The target is a bacterial ribonuclease H, an enzyme that cleaves the RNA strand of RNA–DNA hybrids, and the binder is a 123-residue nanobody. All structures here are models, and designs are judged on predicted interfaces, with no affinity measured.

Target: MKHVVIHTDGACLGNPGPGGIGVVLAYGKHRRTLSESHPHTTNNRMELLAAIRGLELLKEPCSVELVTDSRYLANAINKGWLESWKRRNWKRPSSKGGIIKNQDLWKRLDALLRIHKVSFRWVEGHSGHRWNEECDRLATTAAEAAKNGAALDTL

Starting design: QVQLQESGGGLVQAGGSLRLSCTASGRTFSLYTMGWFRQAPGKDREFVAAIDGDDGSTDNAGSVKGRFTISRDNAKNTVYLQMNSLKPEDTAVYYCAAFENINNLGPEDVVYWGQGTQVTVSS

Predicted structure:
Amino acid sequence: MKHVVIHTDGACLGNPGPGGIGVVLAYGKHRRTLSESHPHTTNNRMELLAAIRGLELLKEPCSVELVTDSRYLANAINKGWLESWKRRNWKRPSSKGGIIKNQDLWKRLDALLRIHKVSFRWVEGHSGHRWNEECDRLATTAAEAAKNGAALDTL
Amino acid sequence: QVQLQESGGGLVQAGGSLRLSCTASGRTFSLYTMGWFRQAPGKDREFVAAIDGDDGSTDNAGSVKGRFTISRDNAKNTVYLQMNSLKPEDTAVYYCAAFENINNLGPEDVVYWGQGTQVTVSS
């Protein structure tokens, strides 16, 4: 089973607002990047989508170290929240109707976690980590492009 | 590091209203789900309400639904709990709380607690 390191980051200008993702995939000496713009989204959706799109770059089942600065994402895995939501049939125990927020993306991530052996590593944002800084630039650039595209559309 | 400071507690007669405020230190307030717990004497802390940072969606405990409204002002790093139609059973210490995920709102999921503010509702 190939061992791959994937760095991911999401950005959002406003929350909600224009957003973007950045991904750096490393395998041996090989590096691959991905960037996407999203015109109306949230920061947590972009963090989640960056992990999904990073894993979707893989052509076969892999052993993956996924590196993120999102506690929203990392703790859902490392504290067993995702598995708890699955056991509860994707319902919260609250009185508001109990729907898991961002369930569409959590379900996509879960499907990929059944294919790949993924460990999640949290790192502090803006701490000088080389590939996390590149992911931040990719995500922020994509978010700015989404903002500028939306502005041009209204002109 | 986030520090939470509650205010607005006090003594009020049944049927009355109070507004609690919680001000957070730190630049990342808008990323947290913010909420309130309460603890009556001799009881465990119970969830009251939460409001997400992403889009301002809310979650309320059934016992306070229709009476309590949570809101937030990200420019002031402040979350509010408007408490209307207060009952003696609402008497408790109210704690501001920060969470990383609106999908997980148990006391064990809280990453930062406030010091608490006393609310006393007399009959």

Numbering runs sequentially along each chain rather than following an antibody scheme. Residues are the binder's unless marked as the target's.

The nanobody sits mainly on CDR2 and CDR3. In CDR2, D52, D55 and S57 gather around target K101, D59 pairs with target R92, and D54 lies against target N15, T42 and N44. In CDR3, E100 meets target R71 and N75, while residues 101–104 cover target Y72, W81, W85, R92, I100 and K101.

## N103L and N104R

With N103L and N104R, the design ranks far worse than the start and has no reliable pose. N103 normally hydrogen-bonds to the backbone of target K101, and N104 to target W85. Leucine's side chain cannot hydrogen-bond, and arginine adds positive charge near a basic patch, so either could be responsible.

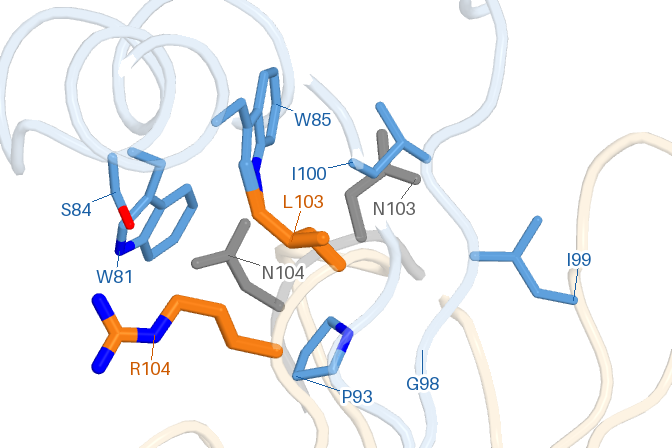
N103L and N104R near target W81, W85 and I100, with old side chains gray, new ones orange and target residues blue. These views use one predicted model apiece and draw its polar contacts as dashes; the text follows the consensus of the predictions, so the two can differ.

## N101S

N101S leaves predicted affinity about the same. Asparagine touches target Y72, W81 and W85, whereas the smaller serine reaches only Y72, and N103 stops packing on target R92. The lost contacts seem to matter little. The start remains the working design.

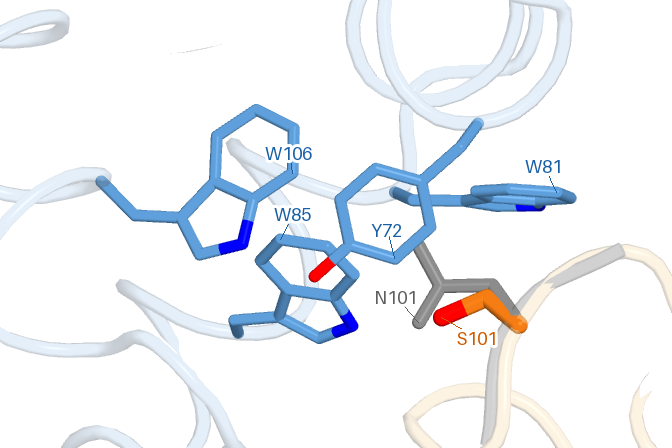
N101S with target Y72, W81, W85 and W106.

## N101T

N101T gives a poorer predicted binder. Threonine keeps target Y72 and W81 but loses W85; L31 gains target N43, and N103 again stops packing on target R92. Serine loses more without penalty, so the contacts do not explain this, though threonine's branched shape may suit the loop less well.

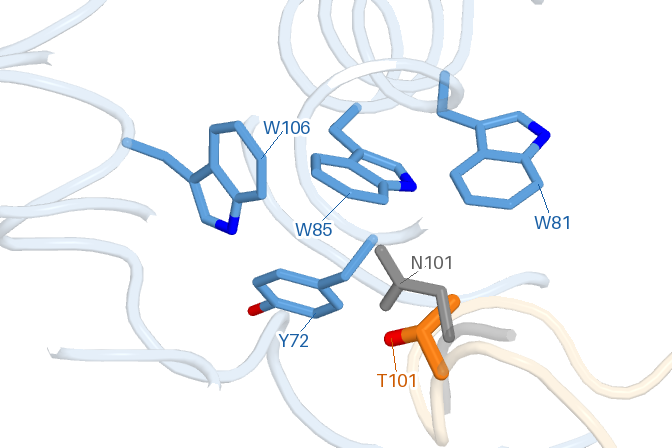
N101T with target Y72, W81, W85 and W106.

## N104M and D109F

Together, N104M and D109F rank better and become the working design. Methionine gives up the hydrogen bond to target W85 but still lies against target W81 and W85. Phenylalanine packs on that same W81, which aspartate only grazed. Nearby, I102 gains contact with target R92, and N103 switches from packing on it to hydrogen-bonding. Nonpolar side chains plausibly suit these tryptophans, though neither substitution can be credited alone.

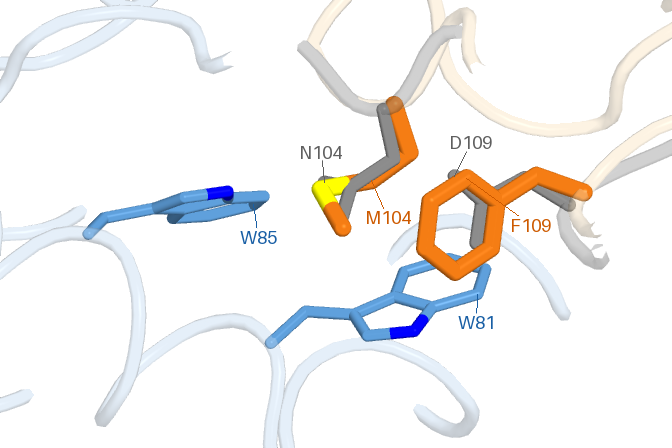
N104M and D109F with target W81 and W85.

## L31M and E100Y

Combining L31M with E100Y makes no clear difference to the ranking, and the pair is not kept. Methionine in CDR1 settles against target N43, which leucine hardly reached. Tyrosine still packs on target R71 but loses glutamate's salt bridge to it and the hydrogen bond to target N75, while N101 leaves target W81. Either those polar contacts are dispensable or the new packing offsets them.

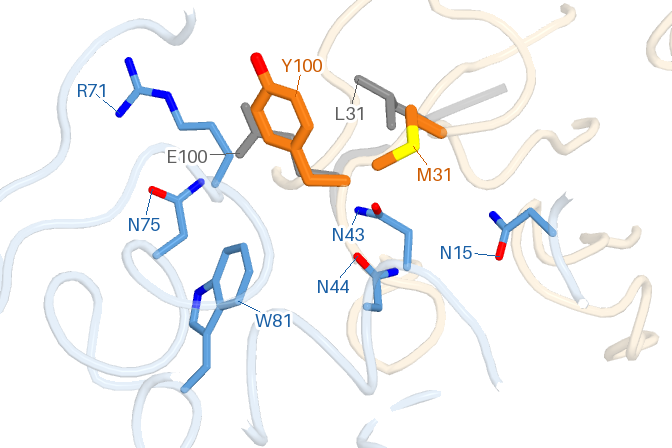
E100Y and L31M with target residues including N43, R71 and N75.

## G53L and E100Y

Predicted affinity is higher with G53L and E100Y, and both are carried forward. Y100 makes the same trade as before, and L53, like glycine, only brushes target N15. However, D54 exchanges its hydrogen bond to target N15 for one to the backbone of target N43, and framework R72 bonds to the backbone of target N15. Since E100Y brings no gain alongside L31M, leucine may be helping by reshaping CDR2, but it is not tested alone.

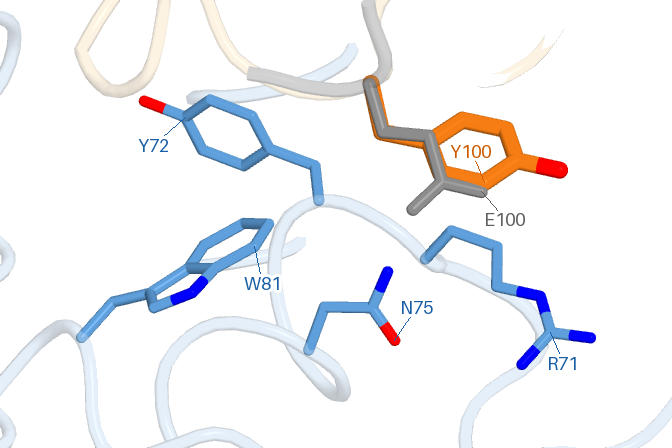
E100Y with target R71, Y72, N75 and W81.

## R27I

R27I, in CDR1, yields a better predicted binder and joins the working design. Arginine's salt bridge to target E124 disappears, and isoleucine finds no lasting partner. Meanwhile D54 gains packing on target N43 and a hydrogen bond to target N44, and D55 packs on target T42. The benefit appears indirect: releasing a peripheral ion pair may let CDR2 seat more closely.

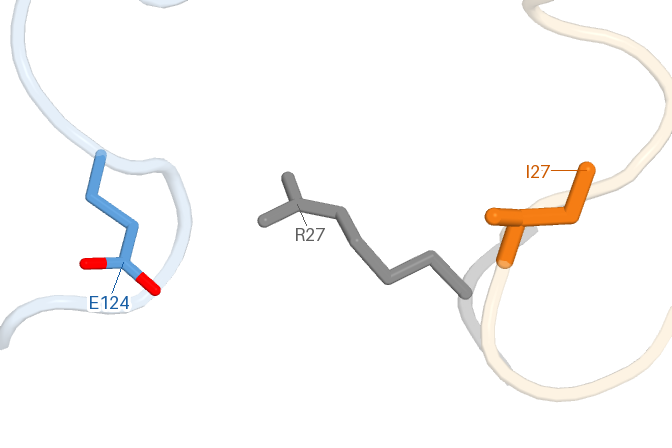
R27I with target E124.

## D54G and F109H

The design carrying D54G and F109H ranks far worse. Histidine still rests on target W81, but glycine abandons aspartate's hydrogen bonds and packing along target T42–N44, merely skimming N15 and P16. D52 and S57 also lose their bonds to target K101 and D55 leaves target T42, although the S30 backbone gains a bond to target N15. This wide disruption points to D54G without isolating it.

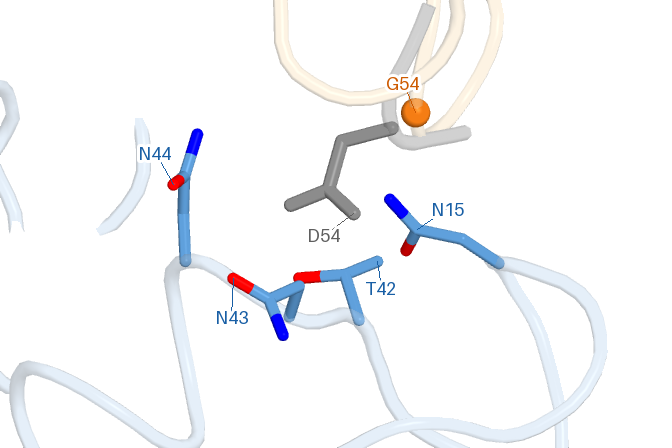
D54G with target N15, T42, N43 and N44.

## S30Y and D54Y

S30Y with D54Y is a much poorer predicted binder, with no dependable pose. S30 sits at the edge, hardly meeting target N15, whereas D54 fits closely against target T42–N44. Tyrosine is probably too large to reproduce that network, though bulk at position 30 could also interfere.

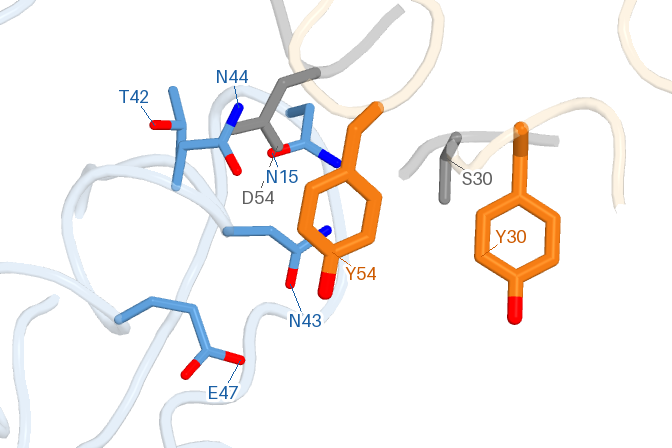
D54Y and S30Y with target N15, T42, N43, N44 and E47.

## Y100F

After Y100F, the ranking is essentially unchanged. Both rings pack on target R71, as aromatics often do against arginine, so the hydroxyl appears unnecessary. The working design keeps tyrosine.

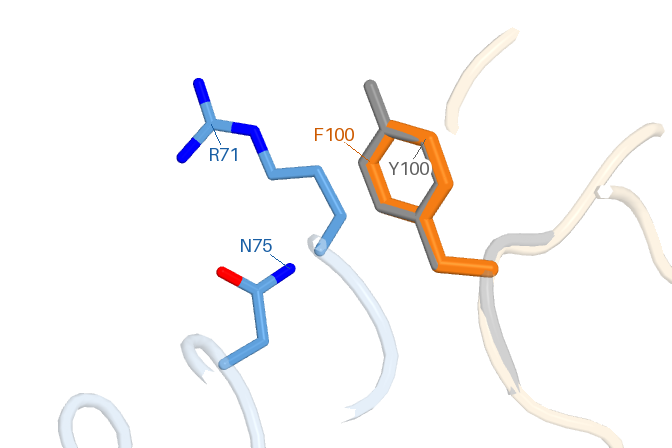
Y100F with target R71 and N75.

## N103S and F109W

Predicted affinity is lower with N103S and F109W. Serine retains target I100 and the bond to the target K101 backbone, but loses the bond to target R92 and the packing on target W85 and K101. Tryptophan adds target K79 to its W81 contact, and N101 regains target W81. Those gains may fail to repay the shortening at 103, although the two effects cannot be separated.

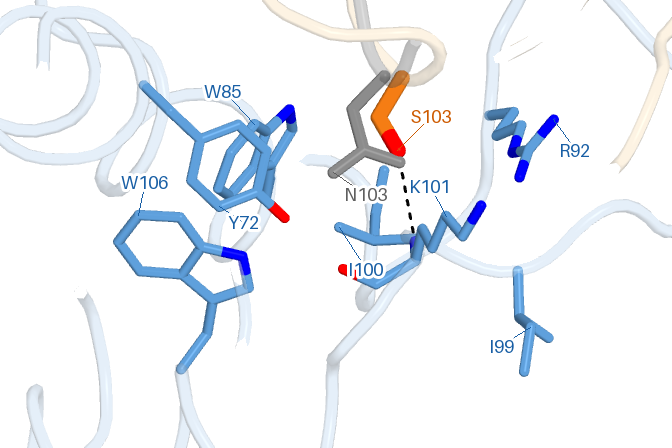
N103S with target residues including W85, R92, I100 and K101.

## D54S and M104F

D54S plus M104F ranks far worse, and the complex cannot be placed with confidence. Serine lacks the charge and reach that D54 brings to target T42–N44. A rigid phenylalanine may also fit poorly where flexible M104 lies among target W81, W85 and P93.

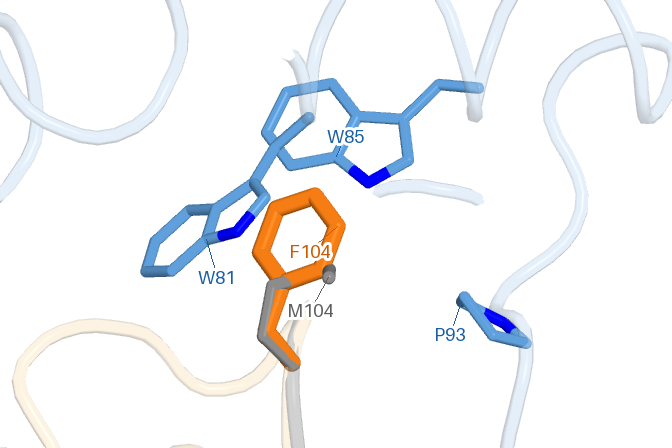
M104F, overlaid on the working design's pose, with target W81, W85 and P93.

## L53R and D59E

With L53R and D59E, predicted affinity is much lower. Arginine goes beyond leucine's faint contact to hydrogen-bond with target N43 and N44, and there are other gains, including D54 bonding to target N15. But D54 loses target N43, and D55 loses target T42. Glutamate keeps the salt bridge to target R92 while dropping the bond to target S95. Arginine may be displacing D54, so that new contacts replace more useful ones.

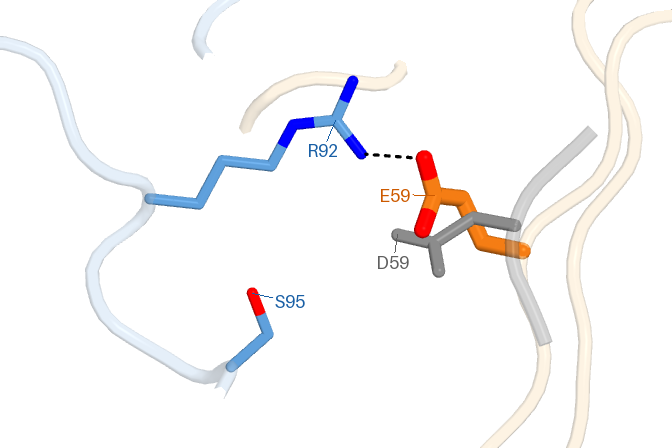
D59E with target R92 and S95.

## D52N

On its own, D52N makes a far poorer predicted binder. Asparagine is nearly the same shape as aspartate but neutral: the salt bridge to target K101 goes, leaving only glancing contact with it and target N44. S57 also releases that lysine, and D54 shifts from target N43 toward N15. The charge probably helps hold the whole loop in place.

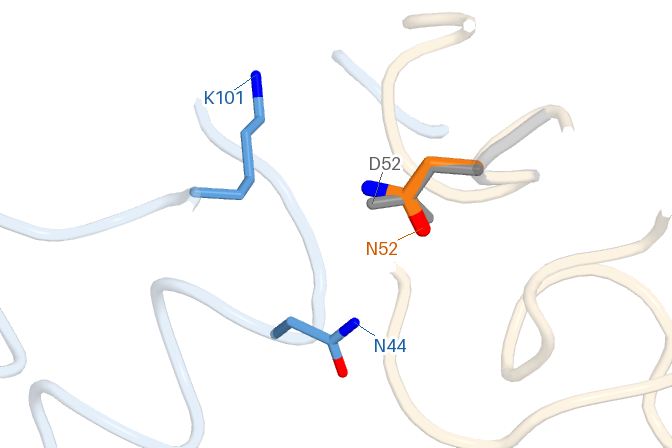
D52N with target N44 and K101.

## N101I and N103G

The pair N101I and N103G ranks far worse and gives no trustworthy pose. Glycine removes the side chain spanning target W85, R92, I100 and K101. Isoleucine, replacing a residue that rests on target Y72, is branched like the threonine tried earlier. Both may contribute.

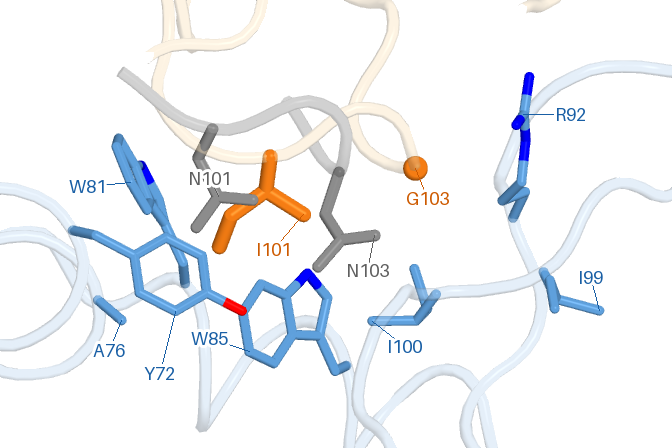
N103G and N101I with target residues including Y72, W85, R92 and I100.

## D55L and S57I

Predicted affinity is much lower for D55L with S57I, and the binding mode is unresolved. D55 normally packs on target P16 and T42 and forms a salt bridge with target K101, to which S57 hydrogen-bonds. Hydrocarbon side chains would deprive the lysine's charged tip of these partners.

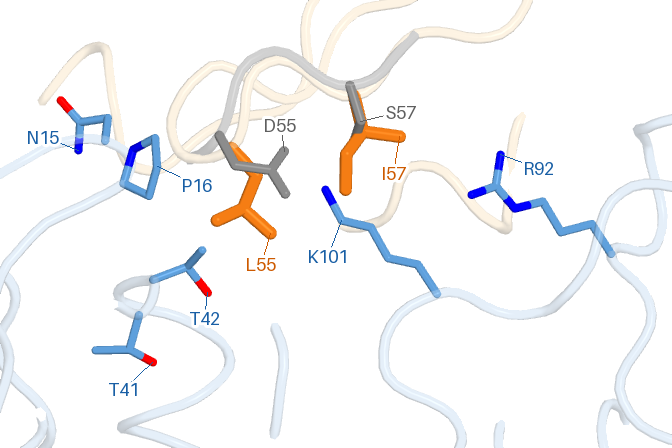
D55L and S57I, overlaid on the working design's pose, with target residues including P16, T42 and K101.

## S30L and S57K

S30L and S57K together rank far worse, again without a credible pose. Lysine at 57 replaces a hydrogen-bond partner of target K101 with a like charge, which probably repels it. Leucine could also crowd target N15, which S30 only grazes.

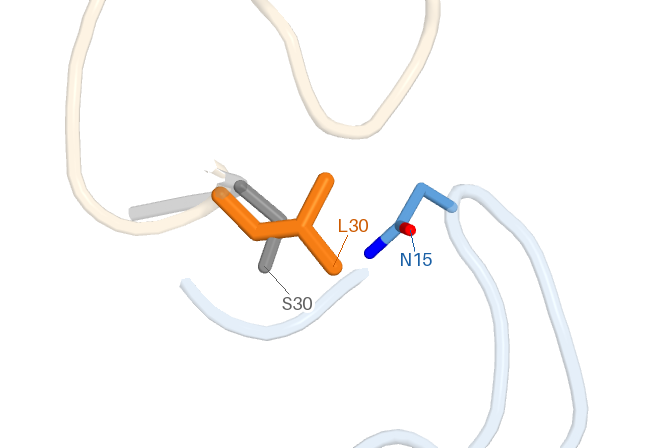
S30L, overlaid on the working design's pose, with target N15.

## The resulting design

The best design carries R27I, G53L, E100Y, N104M and D109F. It ranks far better than the start, and its interface is confidently predicted.

Final design: QVQLQESGGGLVQAGGSLRLSCTASGITFSLYTMGWFRQAPGKDREFVAAIDLDDGSTDNAGSVKGRFTISRDNAKNTVYLQMNSLKPEDTAVYYCAAFYNINMLGPEFVVYWGQGTQVTVSS

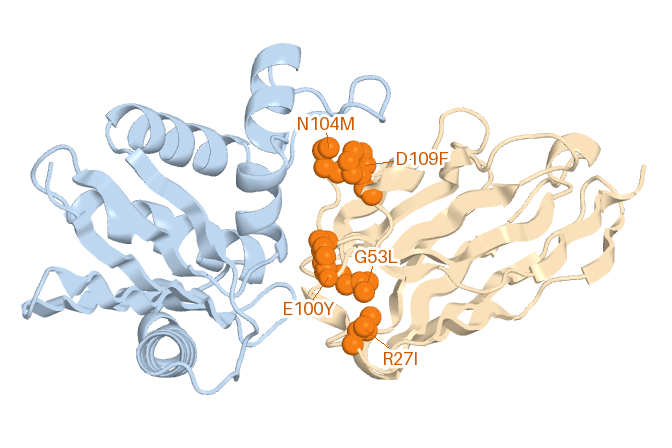
The final complex, with the target pale blue, the binder pale orange and side chains that differ from the start as orange spheres.

## What the target wants

The predictions favor a polar, acidic CDR2. D52, D55 and S57 surround target K101, D54 fits target T42–N44, and D59 meets target R92 and S95. The charge at 52 has the most direct support, since the other positions are only changed in pairs. Framework R72 and N74 add hydrogen bonds to target N15.

In CDR3, they favor nonpolar packing on target W81 and W85 through M104 and F109, either tyrosine or phenylalanine at 100 against target R71, and asparagine at 103 to reach target R92 and the K101 backbone. Position 101 tolerates serine in the starting design but fares worse with threonine. At the margins, isoleucine outranks arginine at 27 despite the lost salt bridge, and leucine at 53 may help indirectly.

The models argue against replacing D54, shrinking N103, or putting hydrophobic or positive side chains in place of the CDR2 partners of target K101.